The target was prostaglandin E synthase 3.

Target sequence: MQPASAKWYDRRDYVFIEFCVEDSKDVNVNFEKLTFSCLRGSDNFKHLNEIDLFHCIDSNDCKHKRTDRSIFCCLRKGESGQSWPRLTKERAKLNWLSVDFNNWKDWEDDSDEDMSNFDHFSEDSQNSDDEKMPDLE

Starting minibinder sequence: SLMLELEKAEYWAQEFRANLGEPNPELESILAQISSAADDPNVTKSRAVRVARALYYFMRRAARSPLQRRMARFVRRRLDKILAQ

The two are predicted to dock like this:
């Protein structure tokens, strides 16, 4: 068994995980432990992912949906408003797990400010801003 | 908090390292510094700025793809939040 590739991001109230398995069969998601298992559709290879989450979730308010491309999970955060610096308690990089870059954002800054800080950022203008940073000790 | 922003920067450094696909001694040195700082509950602002800035400048120099440049921008956001502390 090997873990399926997955990508994740968080929001104020939720954590989202997508397990990238095409034509999956026998999908099982246990939100109390967070475990995911399935059969890969092409050859019935078994995937198993065990995830020790960074913070608690409300396992009774989590959902998953299978499509032909993936299994998408929506986890209700146990404490709303807590930003997760990573999906897992373990700090080591897991080679099967990545950020969902198309959906990632600093949602904490959605108050009055400003997702626009990242949108204004370009390769050329970055060089001009370097001189304004404080010196290192 | 400084520790939260350093943990986020550490995460992006690890993502960048994985995306590079090859060892880079400068990145490994910076990662060691960030990991040490993120483990210190008494980390100073000046130390947090120094390690986040070093990571940002490295990633900006080394980035070759749009995804790598986005990671650098996420790290720049951590630096900005640390400076605002």
């Amino acid at each position: 068994m090997q873990p399926a590739s997955a990508k994740w991001y968080d929001r104020r109230d939720y954590v989202f995980i997508e397990f990238c398995v095409e034509d999956s069969k026998d999908v099982n998601v246990n939100f109390e432990k967070l475990t995911f298992s399935c059969l890969r559709g092409s050859d019935n290879f078994k995937h198993l992912n065990e995830i020790d989450l960074f913070h608690c979730i409300d396992s009774n308010d989590c959902k998953h949906k299978r499509t032909d491309r993936s299994i998408f999970c929506c986890l209700r955060k146990g404490e709303s408003g807590q930003s997760w610096p990573r999906l897992t308690k373990e700090r080591a990089k897991l080679n099967w797990l990545s950020v969902d870059f198309n959906n990632w954002k600093d949602w904490e800054d959605d108050s009055d400010e400003d997702m626009s800080n990242f949108d204004h950022f370009s390769e050329d203008s970055q060089n001009s801003d370097d001189e304004k940073m404080p010196d290192l000790e | 908090s400084l520790m939260l922003e350093l943990e986020k920067a550490e995460y992006w450094a690890q993502e960048f390292r994985a995306n590079l696909g090859e060892p880079n001694p400068e990145l490994e040195s910076i990662l060691a510094q960030i990991s040490s700082a993120a483990d210190d509950p008494n980390v100073t602002k000046s130390r947090a700025v120094r390690v986040a800035r070093a990571l940002y400048y490295f990633m900006r120099r080394a980035a070759r793809s749009p995804l790598q440049r986005r990671m650098a921008r996420f790290v720049r956001r951590r630096l900005d939040k640390i400076l605002a502390q």

All structures and binding effects described here were computed rather than measured.

## Trial 1: Trp12→Tyr

Modeling suggested that, upon Trp12→Tyr, the binder lost much of its affinity. In helix 1, Trp12 had rested against the target's Val99, Phe101 and Trp104. The variant could not be placed reliably, so its contacts were unknown, but the smaller, more polar ring probably covered this hydrophobic patch less well.

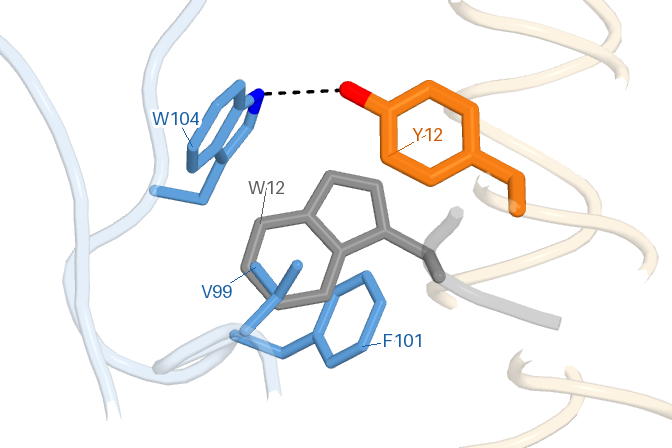
Trp12→Tyr, with the old side chain gray, the new one orange, and target Val99, Phe101 and Trp104 blue. Only one of the repeated predictions is pictured each time, with dashes for its possible hydrogen bonds; the text counts only contacts that most of the models share.

## Trial 2: Leu4→Val, Glu10→Lys

Put simply, Leu4→Val with Glu10→Lys was predicted to make the binder stick far less tightly. These helix 1 residues had packed against target Pro85 and formed a salt bridge with target Arg91, respectively. No dependable pose emerged. Charge repulsion and reduced packing were both plausible causes.

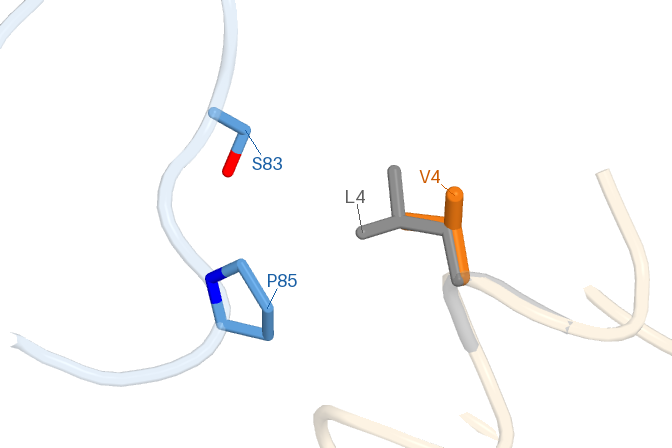
Leu4→Val near target Ser83 and Pro85, with the variant overlaid on the earlier pose.

## Trial 3: Glu15→Ile

Against the best design so far, still the starting sequence, the Glu15→Ile variant lost heavily on predicted affinity. Glu15 in helix 1 had paired with target Lys93 and touched target Val99. Isoleucine could not supply that salt bridge, a likely cost, although the variant's placement was uncertain.

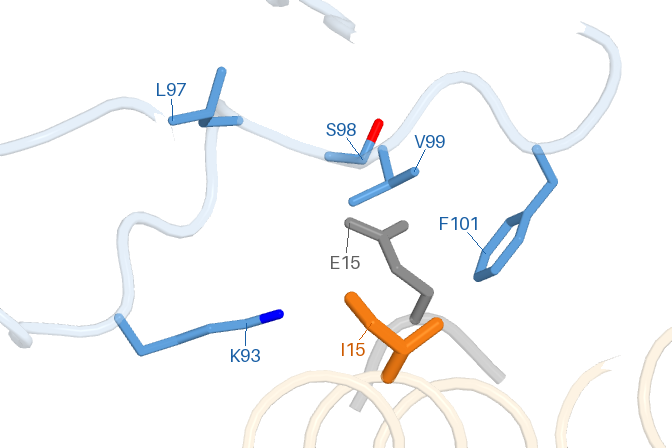
Glu15→Ile with target Lys93, Leu97, Ser98, Val99 and Phe101.

## Trial 4: Leu4→Tyr

For Leu4→Tyr, the computed consequence for complex formation was a loss. Position 4 exchanged packing against target Pro85 for hydrogen bonds to target His55 and Gln82. Elsewhere, binder Arg60 and Arg73 lost contact with target Asp130 and Phe118, respectively. The new polar bonds apparently did not repay these losses.

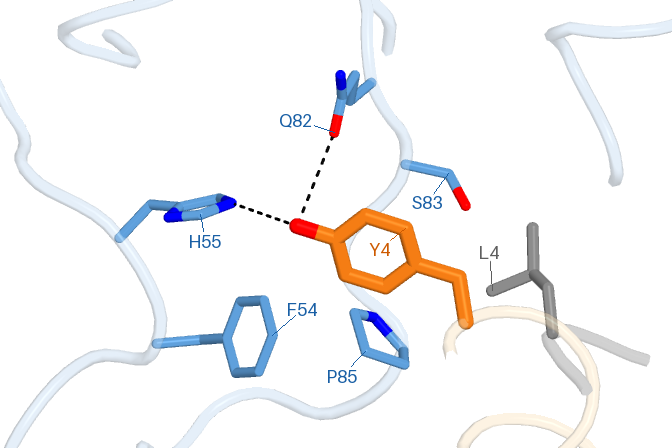
Leu4→Tyr with target Phe54, His55, Gln82, Ser83 and Pro85.

## Trial 5: Ala38→Val

The Ala38→Val mutation greatly boosted predicted affinity. In helix 2, alanine had only grazed target Arg91, whereas valine packed against it in a shifted pose. The added nonpolar bulk probably supported the arginine's long side chain. This variant became the best design so far.

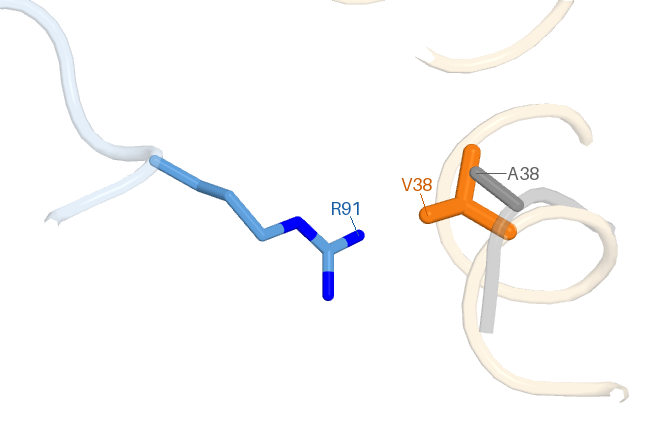
Ala38→Val beside target Arg91, with the old binder overlaid on the new pose.

## Trial 6: Leu4→Val, Desp39→Glu

Modeling suggested that, upon Leu4→Val and Asp39→Glu, affinity fell sharply. Unlike leucine, Val4 did not hold on to target Pro85. In helix 2, Glu39 kept the salt bridge to target Arg91 and added packing, but binder Val38 and the Ser35 backbone lost their contacts with that arginine. The longer acid may have disturbed its neighbors, though either mutation could have been responsible.

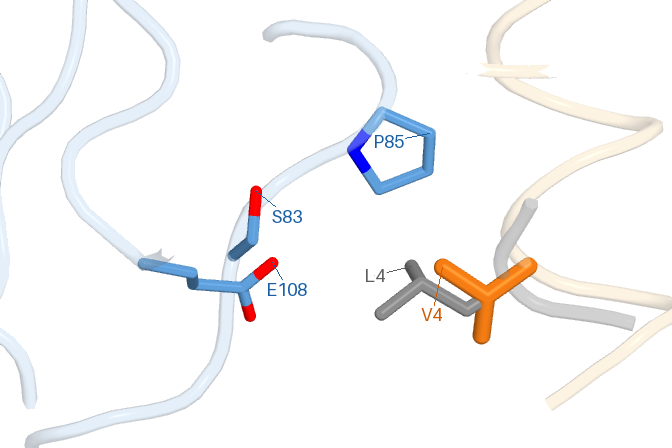
Leu4→Val with target Ser83, Pro85 and Glu108.

## Trial 7: Arg70→Thr, Arg73→Tyr

Together, Arg70→Thr and Arg73→Tyr were predicted to make the binder stick more tightly. In helix 4, position 70 gave up a hydrogen bond to the backbone of target Phe101, keeping only marginal contact. Arg73 had merely brushed target Asp119, while Tyr73 lay against target Phe118 as the pose shifted. Aromatic packing may have outweighed the lost bond, but neither mutation was tested alone. Both were carried forward with Val38.

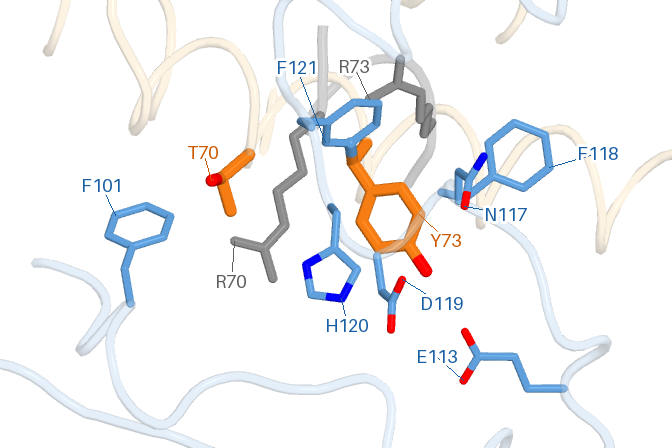
Arg70→Thr and Arg73→Tyr with target residues including Phe101, Phe118 and Asp119.

## Trial 8: Glu15→Phe, Arg60→Asn

Against the best design so far, the variant with Glu15→Phe and Arg60→Asn lost badly on predicted affinity. It had no trustworthy pose. Glu15 had contacted target Val99 and formed a salt bridge with target Lys93, whereas Arg60 in helix 3 had scarcely reached target Gln126. Together with trial 3, this suggested that losing the glutamate was the main cost.

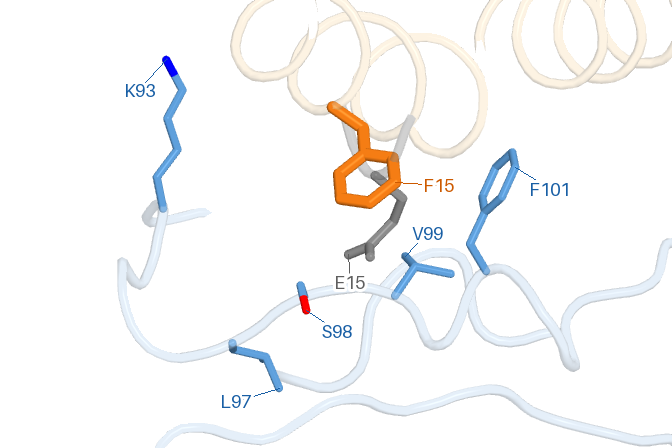
Glu15→Phe with target Lys93, Leu97, Ser98, Val99 and Phe101.

## Trial 9: Trp12→Tyr

For Trp12→Tyr, now made on the updated binder, the computed consequence was a loss of binding. Tyrosine kept contact with target Phe101, left target Val99, and hydrogen-bonded to target Trp104 instead of packing against it. The pose moved: binder Gln14 traded its bond to target Arg91 for contact with target Lys93, and binder Glu15 gained contacts with target Ser98 and the Val99 backbone. Tryptophan's broader ring again seemed the better fit.

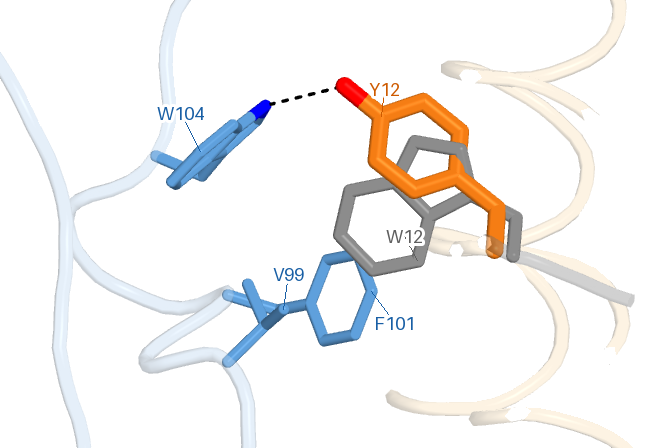
Trp12→Tyr with target Val99, Phe101 and Trp104.

## Trial 10: Glu7→Ile, Phe74→Tyr

The Glu7→Ile and Phe74→Tyr mutations severely compromised predicted affinity. In helix 1, position 7 still touched target Pro85 but lost its salt bridge to target Arg86. In helix 4, position 74 stayed against target Trp104 and bonded to its backbone, but left target Phe101. The pose shifted, and binder Arg77 gained a salt bridge to target Asp106. Either the missing charge or a hydroxyl at the aromatic patch could have explained the decline.

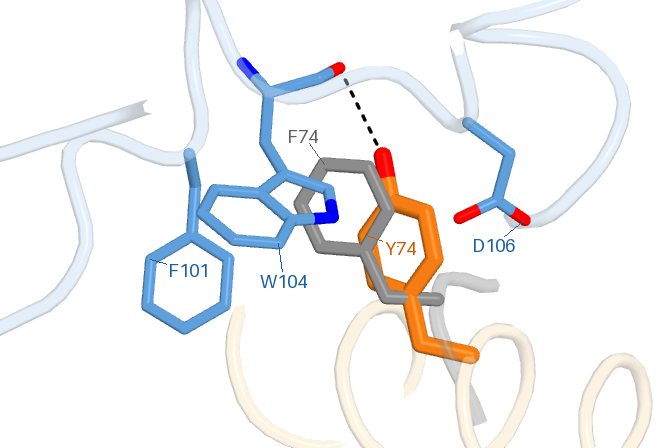
Phe74→Tyr with target Phe101, Trp104 and Asp106.

## Trial 11: Gln14→Tyr, Arg53→Val

Modeling suggested that, upon Gln14→Tyr and Arg53→Val, the binder lost a great deal of affinity. Gln14 in helix 1 had hydrogen-bonded to the backbone of target Arg91; tyrosine only skimmed that residue and target Lys93. Position 53 in helix 3, previously without a stable partner, met target Leu136 in an altered pose. The lost hydrogen bond was a plausible cause, though it was not isolated.

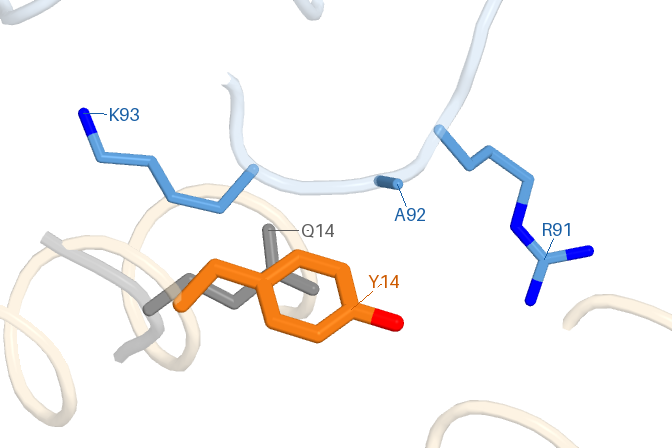
Gln14→Tyr with target Arg91, Ala92 and Lys93.

## Trial 12: Tyr11→Thr

Put simply, Tyr11→Thr was predicted to make the binder stick more tightly. In helix 1, tyrosine had packed against target Trp8, Arg86 and Val99 and hydrogen-bonded to that tryptophan. Threonine instead bonded to the backbone of target Pro85. Binder Gln14 reached target Lys93 and binder Glu15 engaged target Ser98 and the Val99 backbone, while binder Phe74 left target Phe101. The pose had shifted, perhaps because the smaller residue let the helix seat better. Thr11 was carried forward.

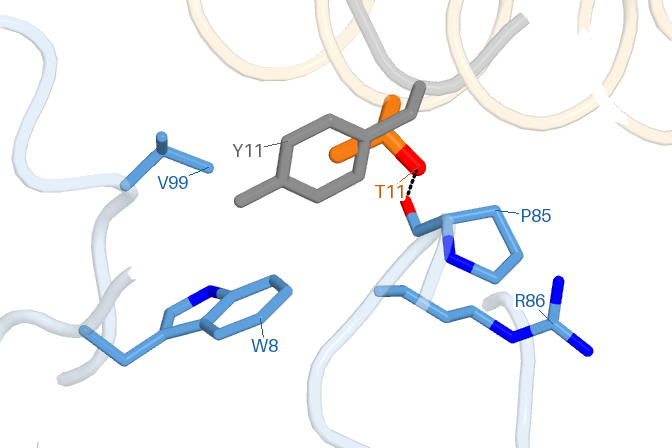
Tyr11→Thr with target Trp8, Pro85, Arg86 and Val99.

## Trial 13: Leu79→Val, Lys81→Arg

Against the best design so far, the variant with Leu79→Val and Lys81→Arg roughly tied on predicted affinity and was not kept. In helix 4, neither residue at position 79 had a lasting target contact. Despite a changed pose and lost packing against target Asp106, Arg81 preserved the salt bridges to target Glu108 and Asp109, consistent with its unchanged charge.

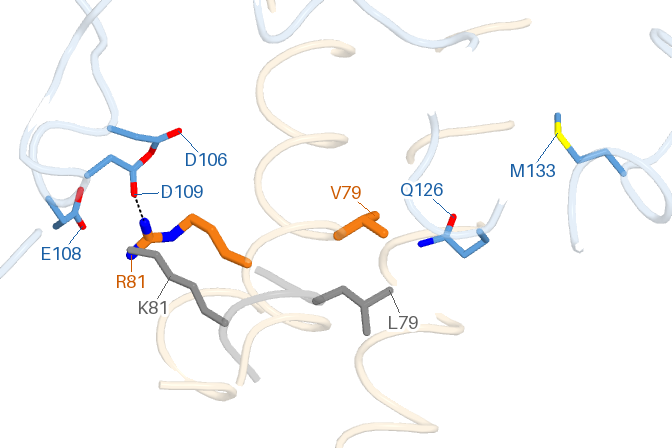
Leu79→Val and Lys81→Arg with target residues including Asp106, Glu108 and Asp109.

## Trial 14: Lys81→Val

For Lys81→Val, the computed effect on complex formation was negligible. Valine gave up lysine's packing against target Asp106 and its salt bridges to target Glu108 and Asp109, hardly touching the latter. As the pose adjusted, binder Arg78 paired with target Asp109 and binder Phe74 regained target Phe101, possibly compensating. Lys81 was retained.

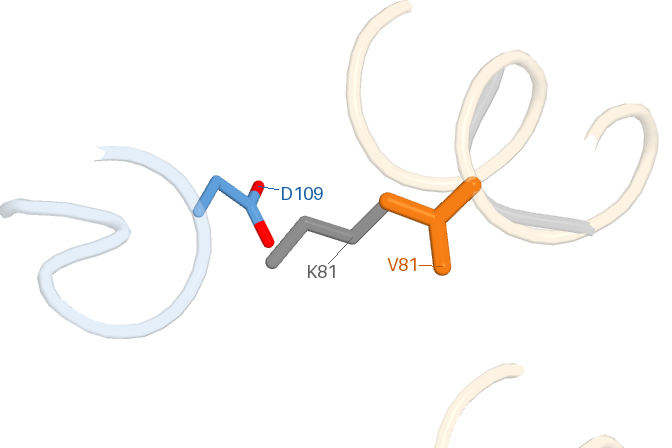
Lys81→Val near target Asp109, with the old binder overlaid on the new pose.

## Trial 15: Arg77→Met, Lys81→Arg

The Arg77→Met and Lys81→Arg mutations left predicted affinity about the same. In helix 4, Met77 lost the salt bridges to target Asp106 and Asp109, while Arg81 maintained those to target Glu108 and Asp109. The lost pairs may have been worth little, as is common where water competes for charges. Neither mutation was adopted.

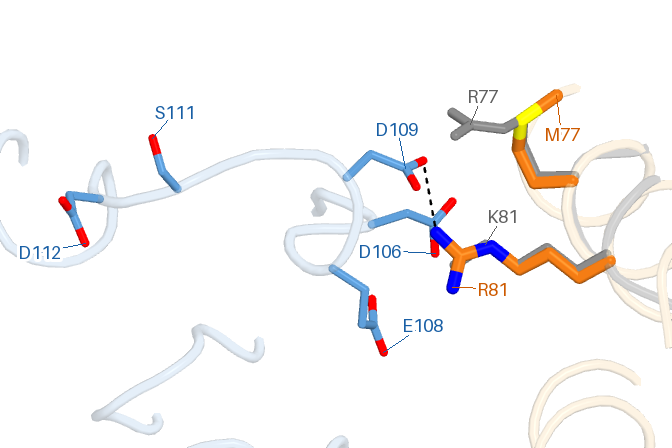
Arg77→Met and Lys81→Arg with target residues including Asp106, Glu108 and Asp109.

## Trial 16: Arg77→Lys

Modeling suggested that, upon Arg77→Lys, the binder retained about the same affinity. Lysine made only glancing contact with target Asp106 and Asp109, again implying that arginine's salt bridges to them were dispensable. The best design so far stayed unchanged.

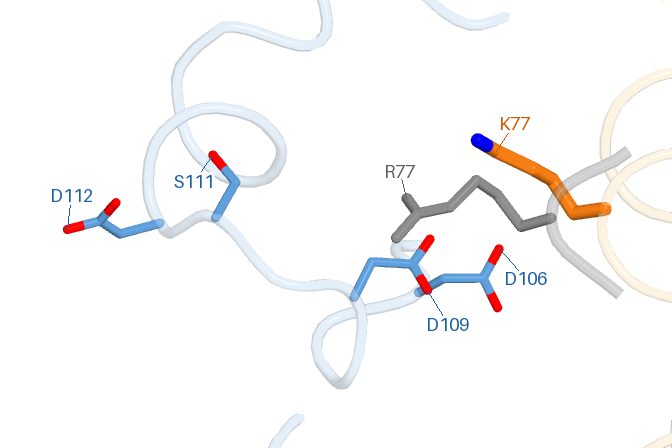
Arg77→Lys with target Asp106, Asp109, Ser111 and Asp112.

## The overall best design

The best design carried Tyr11→Thr, Ala38→Val, Arg70→Thr and Arg73→Tyr. It was predicted to bind far better than the start, with a confidently modeled interface.

Final sequence: SLMLELEKAETWAQEFRANLGEPNPELESILAQISSAVDDPNVTKSRAVRVARALYYFMRRAARSPLQRTMAYFVRRRLDKILAQ

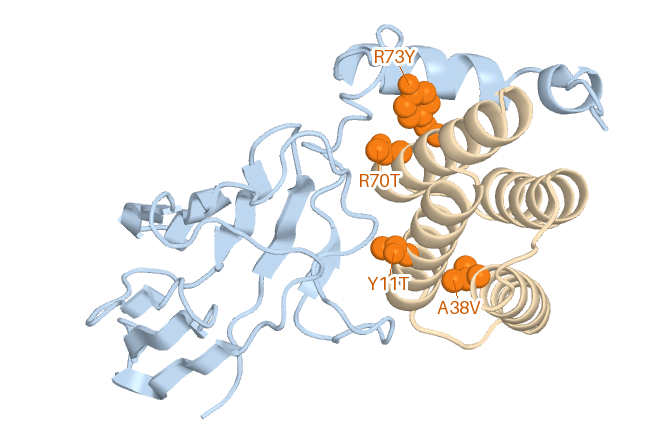
The whole final complex, with the target pale blue, the binder pale orange, and side chains differing from the start as orange spheres.

## What the predictions favored

Helix 1 appeared to carry much of the interface. The predictions favored a large aromatic, Trp12, against target Val99, Phe101 and Trp104, nonpolar Leu4 against target Pro85, acidic Glu15 beside target Lys93, and small, polar threonine over tyrosine at position 11.

Target Arg91 was best served by a surrounding group of binder residues: acids at 10 and 39, hydrogen bonds from Gln14 and the Ser35 backbone, and nonpolar packing from Val38. Binder Glu7 paired with target Arg86, while binder Leu67, Met71 and Phe74 covered the target's aromatic patch. Support for positions 7, 10, 14, 39 and 74 came only from paired mutations, as did the benefit of Thr70 with Tyr73, neither of which held a steady contact in the final complex.

The predictions argued against hydrophobic replacements for binder Glu15, tyrosine at 4 or 12, and combinations that disturbed the group around target Arg91. Binder positions 77 and 81, facing the target's acidic loop, were tolerant: either could lose its positive charge at little predicted cost while the other remained basic.